The target is an EthD domain-containing protein from a Gammaproteobacteria bacterium.

Target sequence: MAKYLFLAFTNPRSAAQEDEFNQWYTQNHVVDVLNVPGFVSARRFRLAPAQFPLADQAHTLRYLALYEMETDDPAATLREVVARVGTADMQYINAFDMDTLQASLFEEIMPLVQAREVQRPPRT

Starting nanobody, numbered sequentially along the chain: QVQLVESGGGLVQAGGSLRLSCAASGFTFPILNMAWYRQAPGKEREWVAAITVEDGRTKYADSVKGRFTISRDNAKNTVYLQMNSLKPEDTAVYYCYVFSRRIYWGQGTQVTVSA

All structures and outcomes here are computed, not measured, with each effect resting on a model's assessment of the interface.

## Mutant 1: positions 33 and 59

The edits are Asn33Met/Lys59Glu. The binder's Asn33, in CDR1, hydrogen-bonds to the backbone of target Val82 and Val85. Its Lys59, in CDR2, forms a salt bridge with target Glu80 and lies near target Arg84.

Computed for this pair: much weaker binding. No reliable pose emerges, and the starting design stays. Methionine cannot replace the amide's hydrogen bonds, and glutamate would face a like charge, so either edit could be responsible.

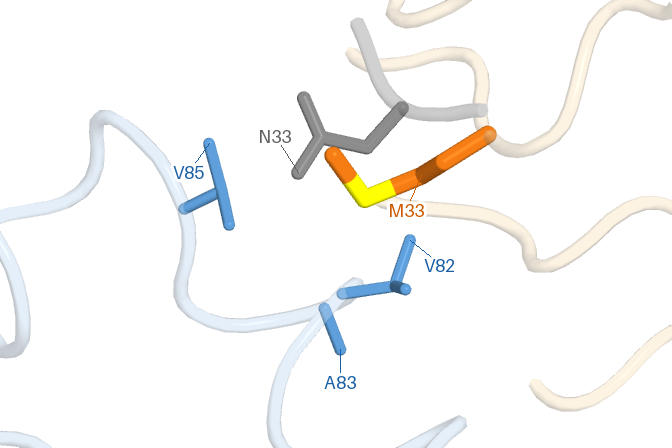
Asn33Met near target Val82, Ala83 and Val85, with the old side chain gray, the new one orange and target residues blue. Here and below, any dashes link polar atoms that lie close in one sampled model; some don't hold up in repeat predictions, and the text doesn't count them.

## Mutant 2: positions 33, 59 and 103

Asn33Ile/Lys59Gln/Ile103Arg changes the same two polar residues, along with CDR3's Ile103, which rests against target Tyr92 and Met98.

The predicted effect on binding is strongly negative, with no dependable placement of the binder. Hydrogen bonding and a salt bridge are given up while a charge enters a hydrophobic contact, and their costs cannot be separated.

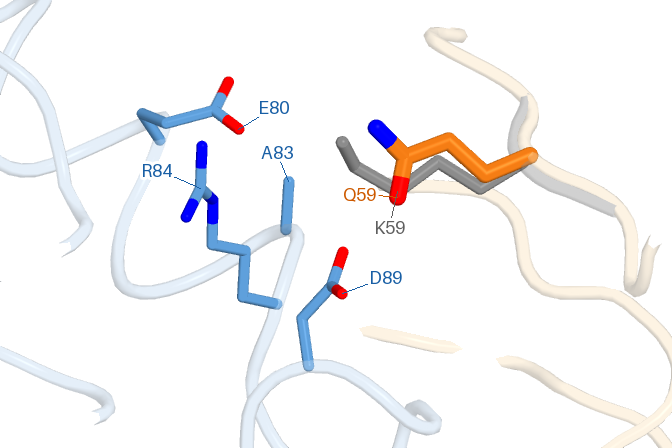
Lys59Gln laid onto the earlier pose, beside target Glu80, Ala83, Arg84 and Asp89.

## Mutant 3: positions 33 and 102

Asn33Arg/Arg102Ala replaces the asparagine that bonds to the target backbone and a CDR3 arginine that lies against target Met98 and Asp99, pairing with the latter's charge.

The predicted verdict is a greatly impaired binder, with no trustworthy pose. Arginine may be too long for position 33, and alanine cannot form a salt bridge.

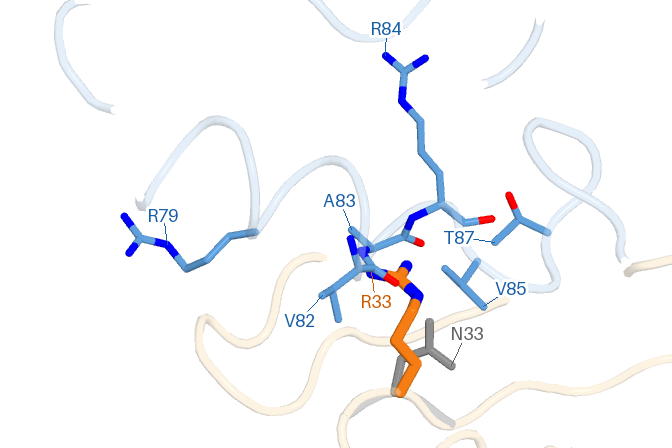
Asn33Arg laid onto the earlier pose, among target Arg79, Val82, Ala83, Arg84, Val85 and Thr87.

## Mutant 4: positions 29 and 99

In Phe29Ser/Phe99Trp, CDR1's Phe29 has no consistent target contact, while CDR3's Phe99 sits against target Val82, Val85 and Met98.

With these edits, predicted affinity climbs sharply, making this the best design so far. Ser29 stays off the target, and Trp99 meets the same hydrophobic residues. Its larger ring plausibly covers that patch more fully, although an indirect contribution from Ser29 is possible.

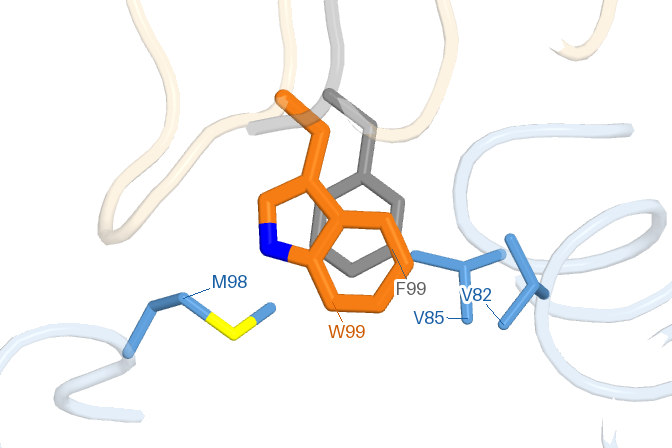
Phe99Trp with target Val82, Val85 and Met98.

## Mutant 5: positions 33 and 50

Asn33Val/Ala50Gln is built on mutant 4. There, Asn33 still bonds to the backbone of target Val82 and Val85, and CDR2's Ala50 grazes target Thr87.

The computed result is weaker binding. The pose shifts: Val33 rests on target Gly86 and Thr87, while Gln50 contacts Thr87 and bonds to the target's Ala88 backbone. Binder Lys59 and Trp99 gain partners, but framework Tyr37 loses its hydrogen bond to target Gly86, and Trp47 and Thr52 lose packing. The new contacts apparently fail to repay those lost.

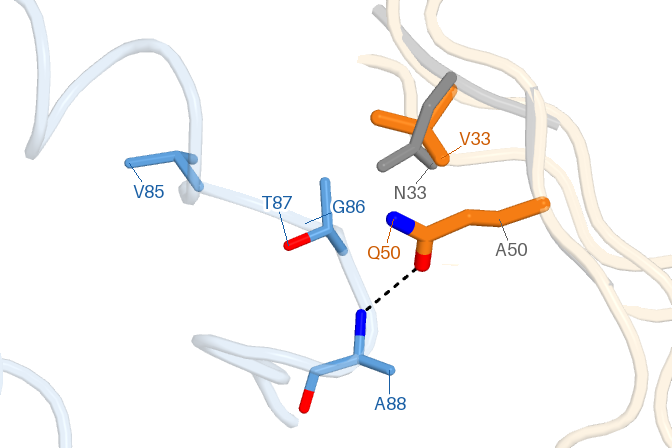
Asn33Val/Ala50Gln near target Val85, Gly86, Thr87 and Ala88, with the old binder laid onto the new pose.

## Mutant 6: positions 32 and 97

Leu32Ser/Tyr97Gln alters two light contacts. In the best design so far, CDR1's Leu32 brushes target Val82, and CDR3's Tyr97 only skims target Val85 and Gly86.

The modelled effect on binding is severely negative, leaving no credible pose. Such marginal contacts do not explain the loss; these side chains may instead support the binder's loops.

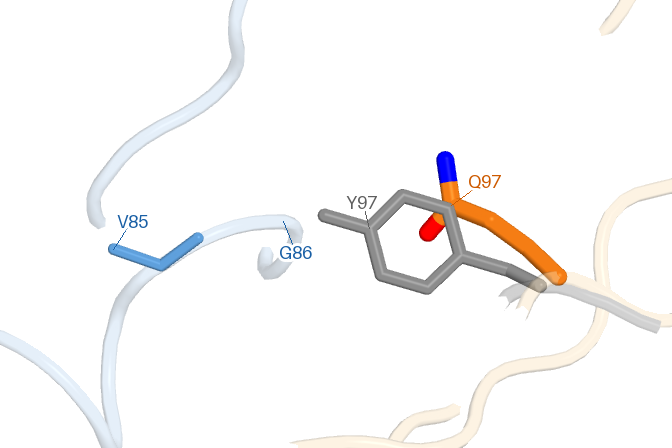
Tyr97Gln beside target Val85 and Gly86.

## Mutant 7: positions 57, 97 and 102

Arg57Tyr/Tyr97His/Arg102Lys changes the lightly touching Tyr97 and two salt-bridging arginines. CDR2's Arg57 pairs with target Glu80, and Arg102 with target Asp99.

The prediction is an impaired binder. Tyr57 lies against target Glu80 and Ala83, His97 grazes target Gly86, and Lys102 touches target Asp99 without a salt bridge. Binder Lys59 gains contacts with target Arg84 and Asp89, while Arg101 loses its bond to the target's Met98 backbone. Looser anchoring of CDR3 is one possible cause.

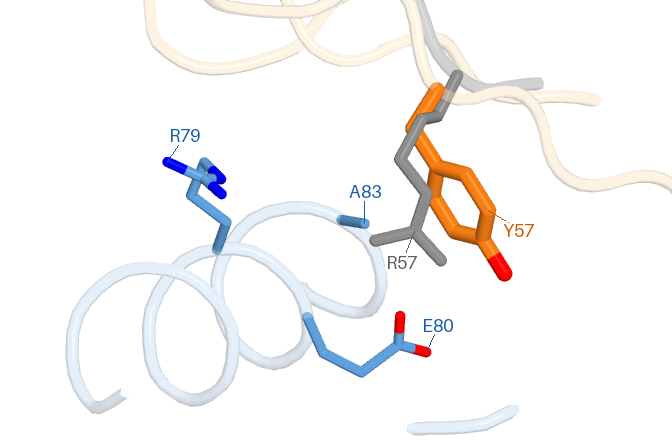
Arg57Tyr with target Arg79, Glu80 and Ala83.

## Mutant 8: positions 33 and 101

Asn33Ser/Arg101Ile edits two residues that hydrogen-bond to the target backbone: Asn33 at Val82 and Val85, and CDR3's Arg101 at Met98, Asp99 and Leu101.

Here, expected affinity falls steeply, and the model finds no convincing pose. An isoleucine side chain offers nothing to backbone carbonyls, and serine may be too short to reach them.

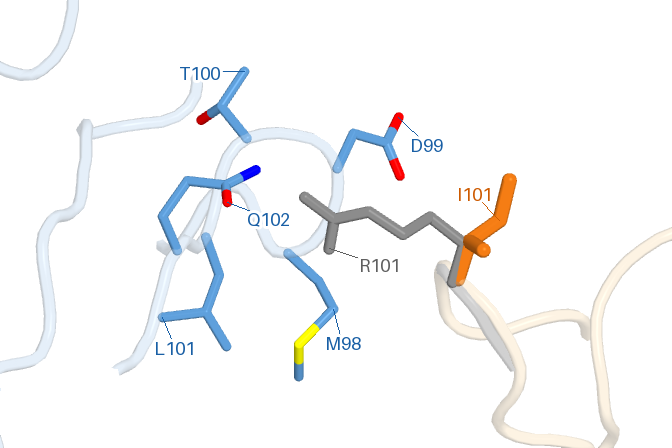
Arg101Ile laid onto the earlier pose, alongside target residues Met98 to Gln102.

## Mutant 9: positions 33, 97 and 103

Asn33Ser/Tyr97Phe/Ile103Val again starts from mutant 4. Asn33 bonds to the target backbone, Tyr97 skims target Val85 and Gly86, and Ile103 rests on target Met98.

Computed for this trio: tighter binding, so it becomes the best design so far. Neither Ser33 nor Phe97 holds a steady contact. Val103 stays on target Met98 and adds a backbone hydrogen bond to target Asp99. Binder Trp47 gains packing on target Gly86, and Lys59 on target Arg84 and Thr87, while Arg101 keeps only its bond to target Leu101.

The interface may simply settle better, though no single edit can be credited. Since Ser33 is tolerated here, Arg101Ile becomes the likelier problem in mutant 8.

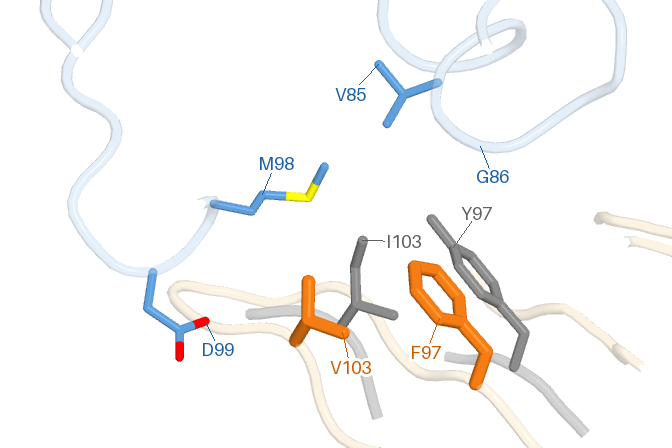
Ile103Val/Tyr97Phe with target Val85, Gly86, Met98 and Asp99.

## Mutant 10: positions 32, 52 and 102

Leu32Phe/Thr52Ile/Arg102Ala is made on mutant 9. Leu32 brushes target Val82, CDR2's Thr52 sits against target Ala83, and Arg102 pairs with target Asp99.

The predicted effect on binding is heavily negative, and the pose is uncertain. Larger side chains may crowd the target helix, while Ala102 forfeits a salt bridge, as in mutant 3.

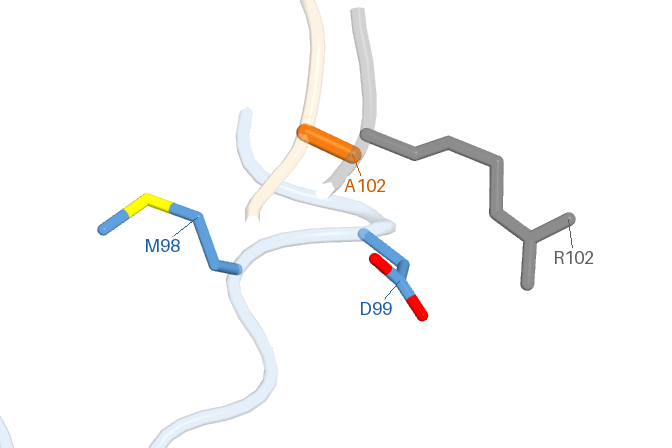
Arg102Ala next to target Met98 and Asp99.

## Mutant 11: positions 59 and 101

In Lys59Thr/Arg101Glu, the lysine being replaced now forms salt bridges with target Glu80 and Asp89 and lies along target Ala83, Arg84 and Thr87. Arg101 bonds to the backbone of target Leu101.

The model's verdict is a much poorer binder that it cannot place reliably. Threonine lacks lysine's reach and charge, and glutamate would probably be unwelcome near backbone carbonyls and target Asp99.

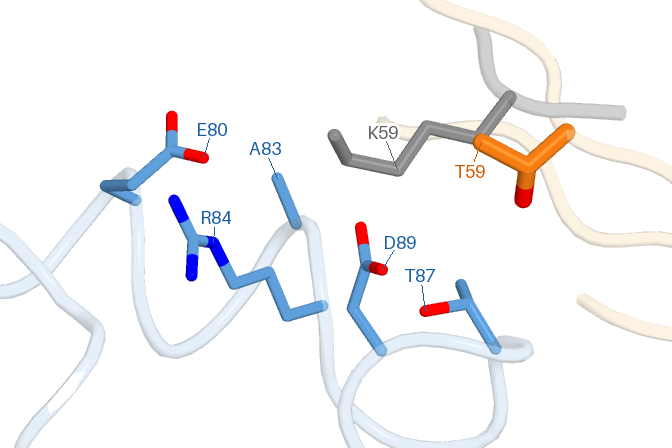
Lys59Thr among target Glu80, Ala83, Arg84, Thr87 and Asp89.

## Mutant 12: positions 57, 99 and 102

Arg57Pro/Trp99Phe/Arg102Ser replaces the arginines paired with target Glu80 and Asp99, and restores the original ring against target Val82, Val85 and Met98.

Predicted affinity drops a long way. Pro57 makes no lasting contact, Phe99 keeps the same partners, and Ser102 touches and hydrogen-bonds to target Asp99. Binder Phe97 and Arg101 gain contacts, but Trp47 and Lys59 lose the packing acquired in mutant 9. The smaller ring, lost charges and a proline-constrained loop could all contribute.

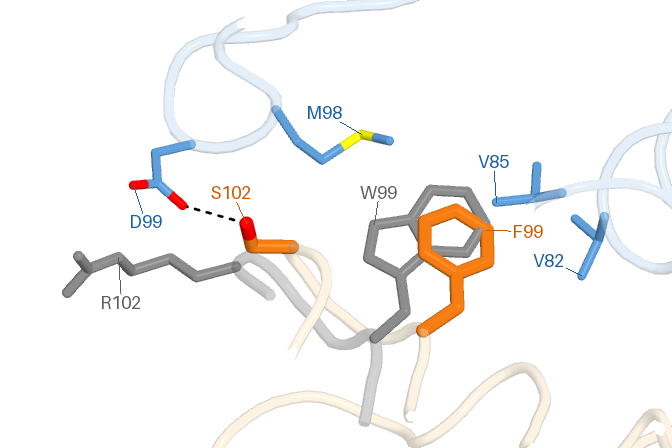
Trp99Phe/Arg102Ser with target Val82, Val85, Met98 and Asp99.

## Mutant 13: positions 32 and 55

Leu32Ile/Asp55Thr changes the leucine grazing target Val82 and a CDR2 aspartate that forms a salt bridge with target Arg79.

The calculation gives far weaker binding and no settled pose. Losing the charge pair may matter, as may placing a beta-branched side chain in CDR1.

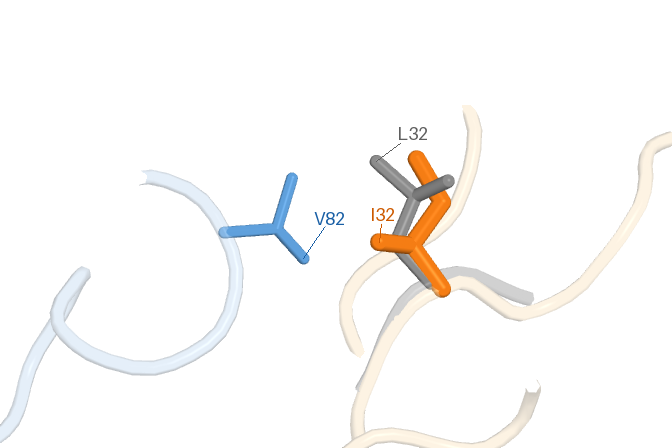
Leu32Ile laid onto the earlier pose, near target Val82.

## Mutant 14: positions 52, 54 and 99

Thr52Asp/Glu54Phe/Trp99Ile involves Thr52 against target Ala83, CDR2's Glu54 against target Arg79, and Trp99 on the target's hydrophobic patch.

The expected effect on binding is sharply negative, with no well-defined complex. Isoleucine probably covers too little of the patch, but a charge beside target Ala83 or the loss of an acid near target Arg79 could also hurt.

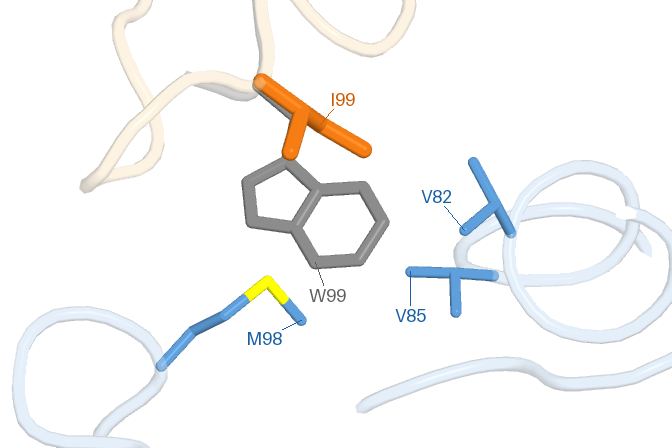
Trp99Ile laid onto the earlier pose, facing target Val82, Val85 and Met98.

## Mutant 15: positions 55, 101 and 103

In Asp55Pro/Arg101Lys/Val103Pro, Asp55 pairs with target Arg79 and Arg101 bonds to the target's Leu101 backbone. Val103 rests on target Met98 and makes a backbone hydrogen bond with target Asp99.

This is predicted to be a severely impaired binder, without a reliable pose. Proline has no backbone NH to donate and may distort either loop, so the result says little about lysine at 101 by itself.

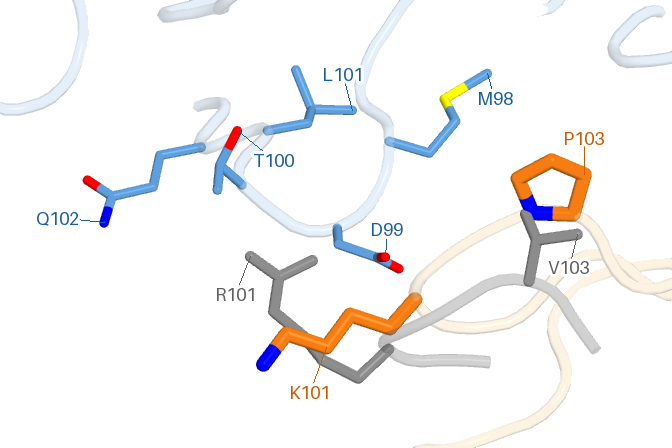
Arg101Lys/Val103Pro alongside target residues Met98 to Gln102.

## Mutant 16: positions 52 and 57

Thr52Arg/Arg57Lys changes the threonine against target Ala83 and the arginine paired with target Glu80.

With this pair, modelled affinity plunges, and no clear placement remains. Lysine preserves the charge at 57, so suspicion falls on Arg52, which may be too bulky and sits near the target's positive Arg79.

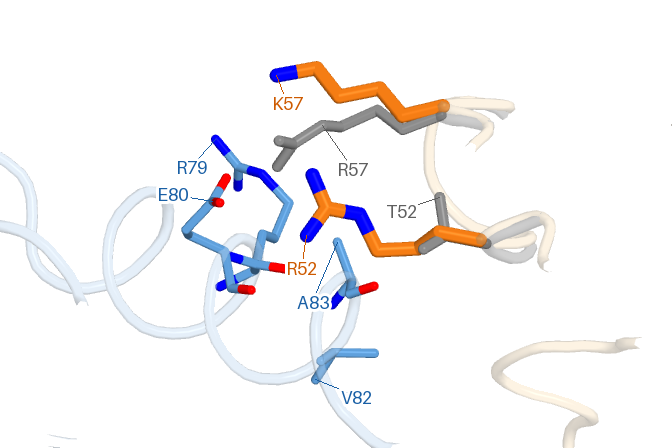
Arg57Lys/Thr52Arg laid onto the earlier pose, with target Arg79, Glu80, Val82 and Ala83.

## Mutant 17: positions 33 and 57

Ser33Gln/Arg57Glu is also built on mutant 9, where Ser33 has no steady target contact and Arg57 forms a salt bridge with target Glu80.

Computed for these edits: tighter binding, and this is now the best design so far. Gln33 restores hydrogen bonds to the backbone of target Val82 and Val85. Glu57 sits near the like charge of target Glu80, and binder Thr52 eases away from target Ala83.

The restored bonds plausibly outweigh the repulsion, although neither edit is tested alone. The salt bridge from position 57 appears dispensable.

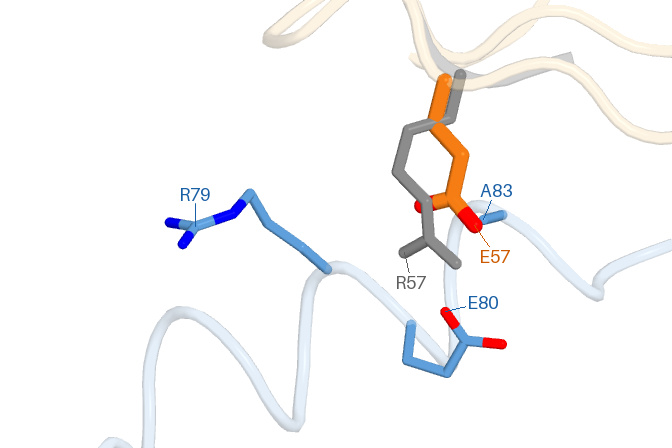
Arg57Glu beside target Arg79, Glu80 and Ala83.

## Mutant 18: positions 32, 52 and 54

Leu32Ile/Thr52Ile/Glu54Gly is made on mutant 17. Leu32 brushes target Val82, Thr52 lightly meets target Val82 and Ala83, and Glu54 lies against target Arg79 in a salt bridge.

The predicted effect on binding is strongly negative, and the binder cannot be placed with confidence. Glycine removes the charge pair, while each isoleucine has already appeared in a mutant that fares poorly, so the cause remains open.

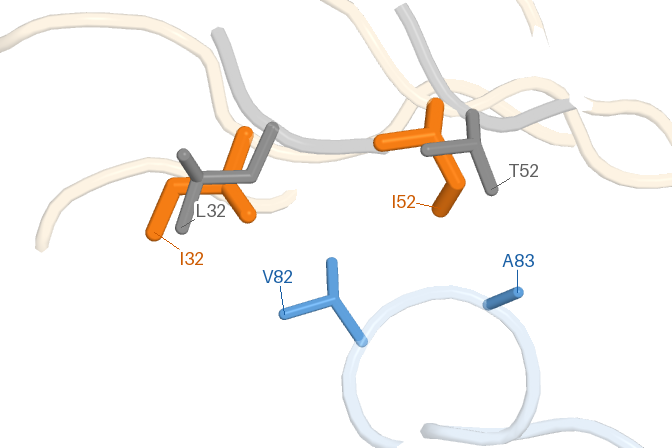
Thr52Ile/Leu32Ile near target Val82 and Ala83.

## Mutant 19: positions 57 and 99

Glu57Gln/Trp99Gln neutralizes the acid near target Glu80 and replaces the ring covering target Val82, Val85 and Met98.

The computed verdict is a greatly impaired binder with no dependable pose. Gln57 should relieve repulsion, so the likelier cause is a smaller, polar Gln99 on a hydrophobic surface.

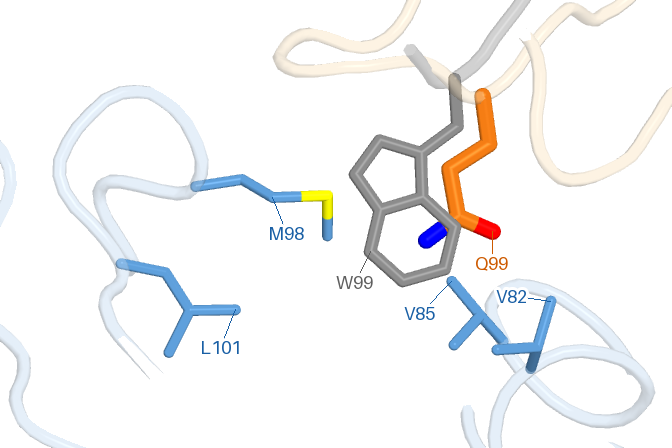
Trp99Gln with target Val82, Val85, Met98 and Leu101.

## What the predictions favor

The best design overall is mutant 17, with a confidently modelled interface and much stronger predicted binding than the start. It carries Phe29Ser/Asn33Gln/Arg57Glu/Tyr97Phe/Phe99Trp/Ile103Val.

Final sequence: QVQLVESGGGLVQAGGSLRLSCAASGFTSPILQMAWYRQAPGKEREWVAAITVEDGETKYADSVKGRFTISRDNAKNTVYLQMNSLKPEDTAVYYCFVWSRRVYWGQGTQVTVSA

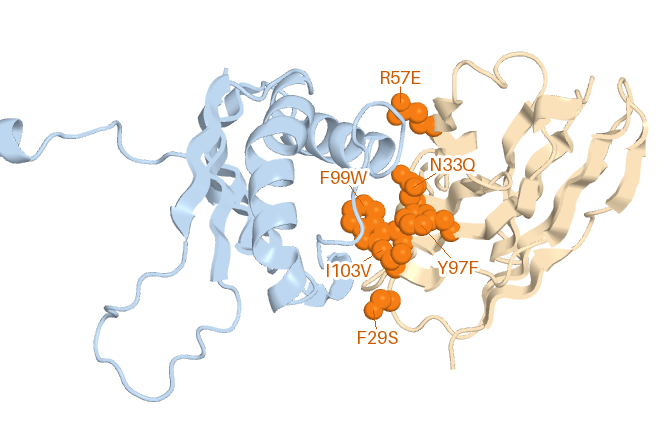
The whole final complex, with the target pale blue, the binder pale orange and side chains that differ from the start as orange spheres.

The predictions favor a large aromatic at binder position 99, preferably tryptophan, over target Val82, Val85 and Met98, with a small hydrophobic residue at 103 beside it. Exposed target backbone suits hydrogen-bond donors: Gln33 at Val82 and Val85, Tyr37 at Gly86, and Arg101 at Leu101. Serine is also tolerated at 33. Framework Trp47 covers target Gly86 to Ala88.

Around this core, the favored charges are binder Glu54 and Asp55 facing target Arg79, Lys59 facing target Glu80, and Arg102 facing target Asp99. Position 57 need not be positive.

Because edits always come in groups, the warnings are provisional. The predictions argue against non-aromatic residues at 97 or 99, hydrophobic residues or arginine at 33, prolines in the contact loops, and giving up the favored charges or Arg101. They also favor keeping Leu32 and Thr52: both touch the target only lightly, yet every mutant that alters either is predicted to bind far more weakly.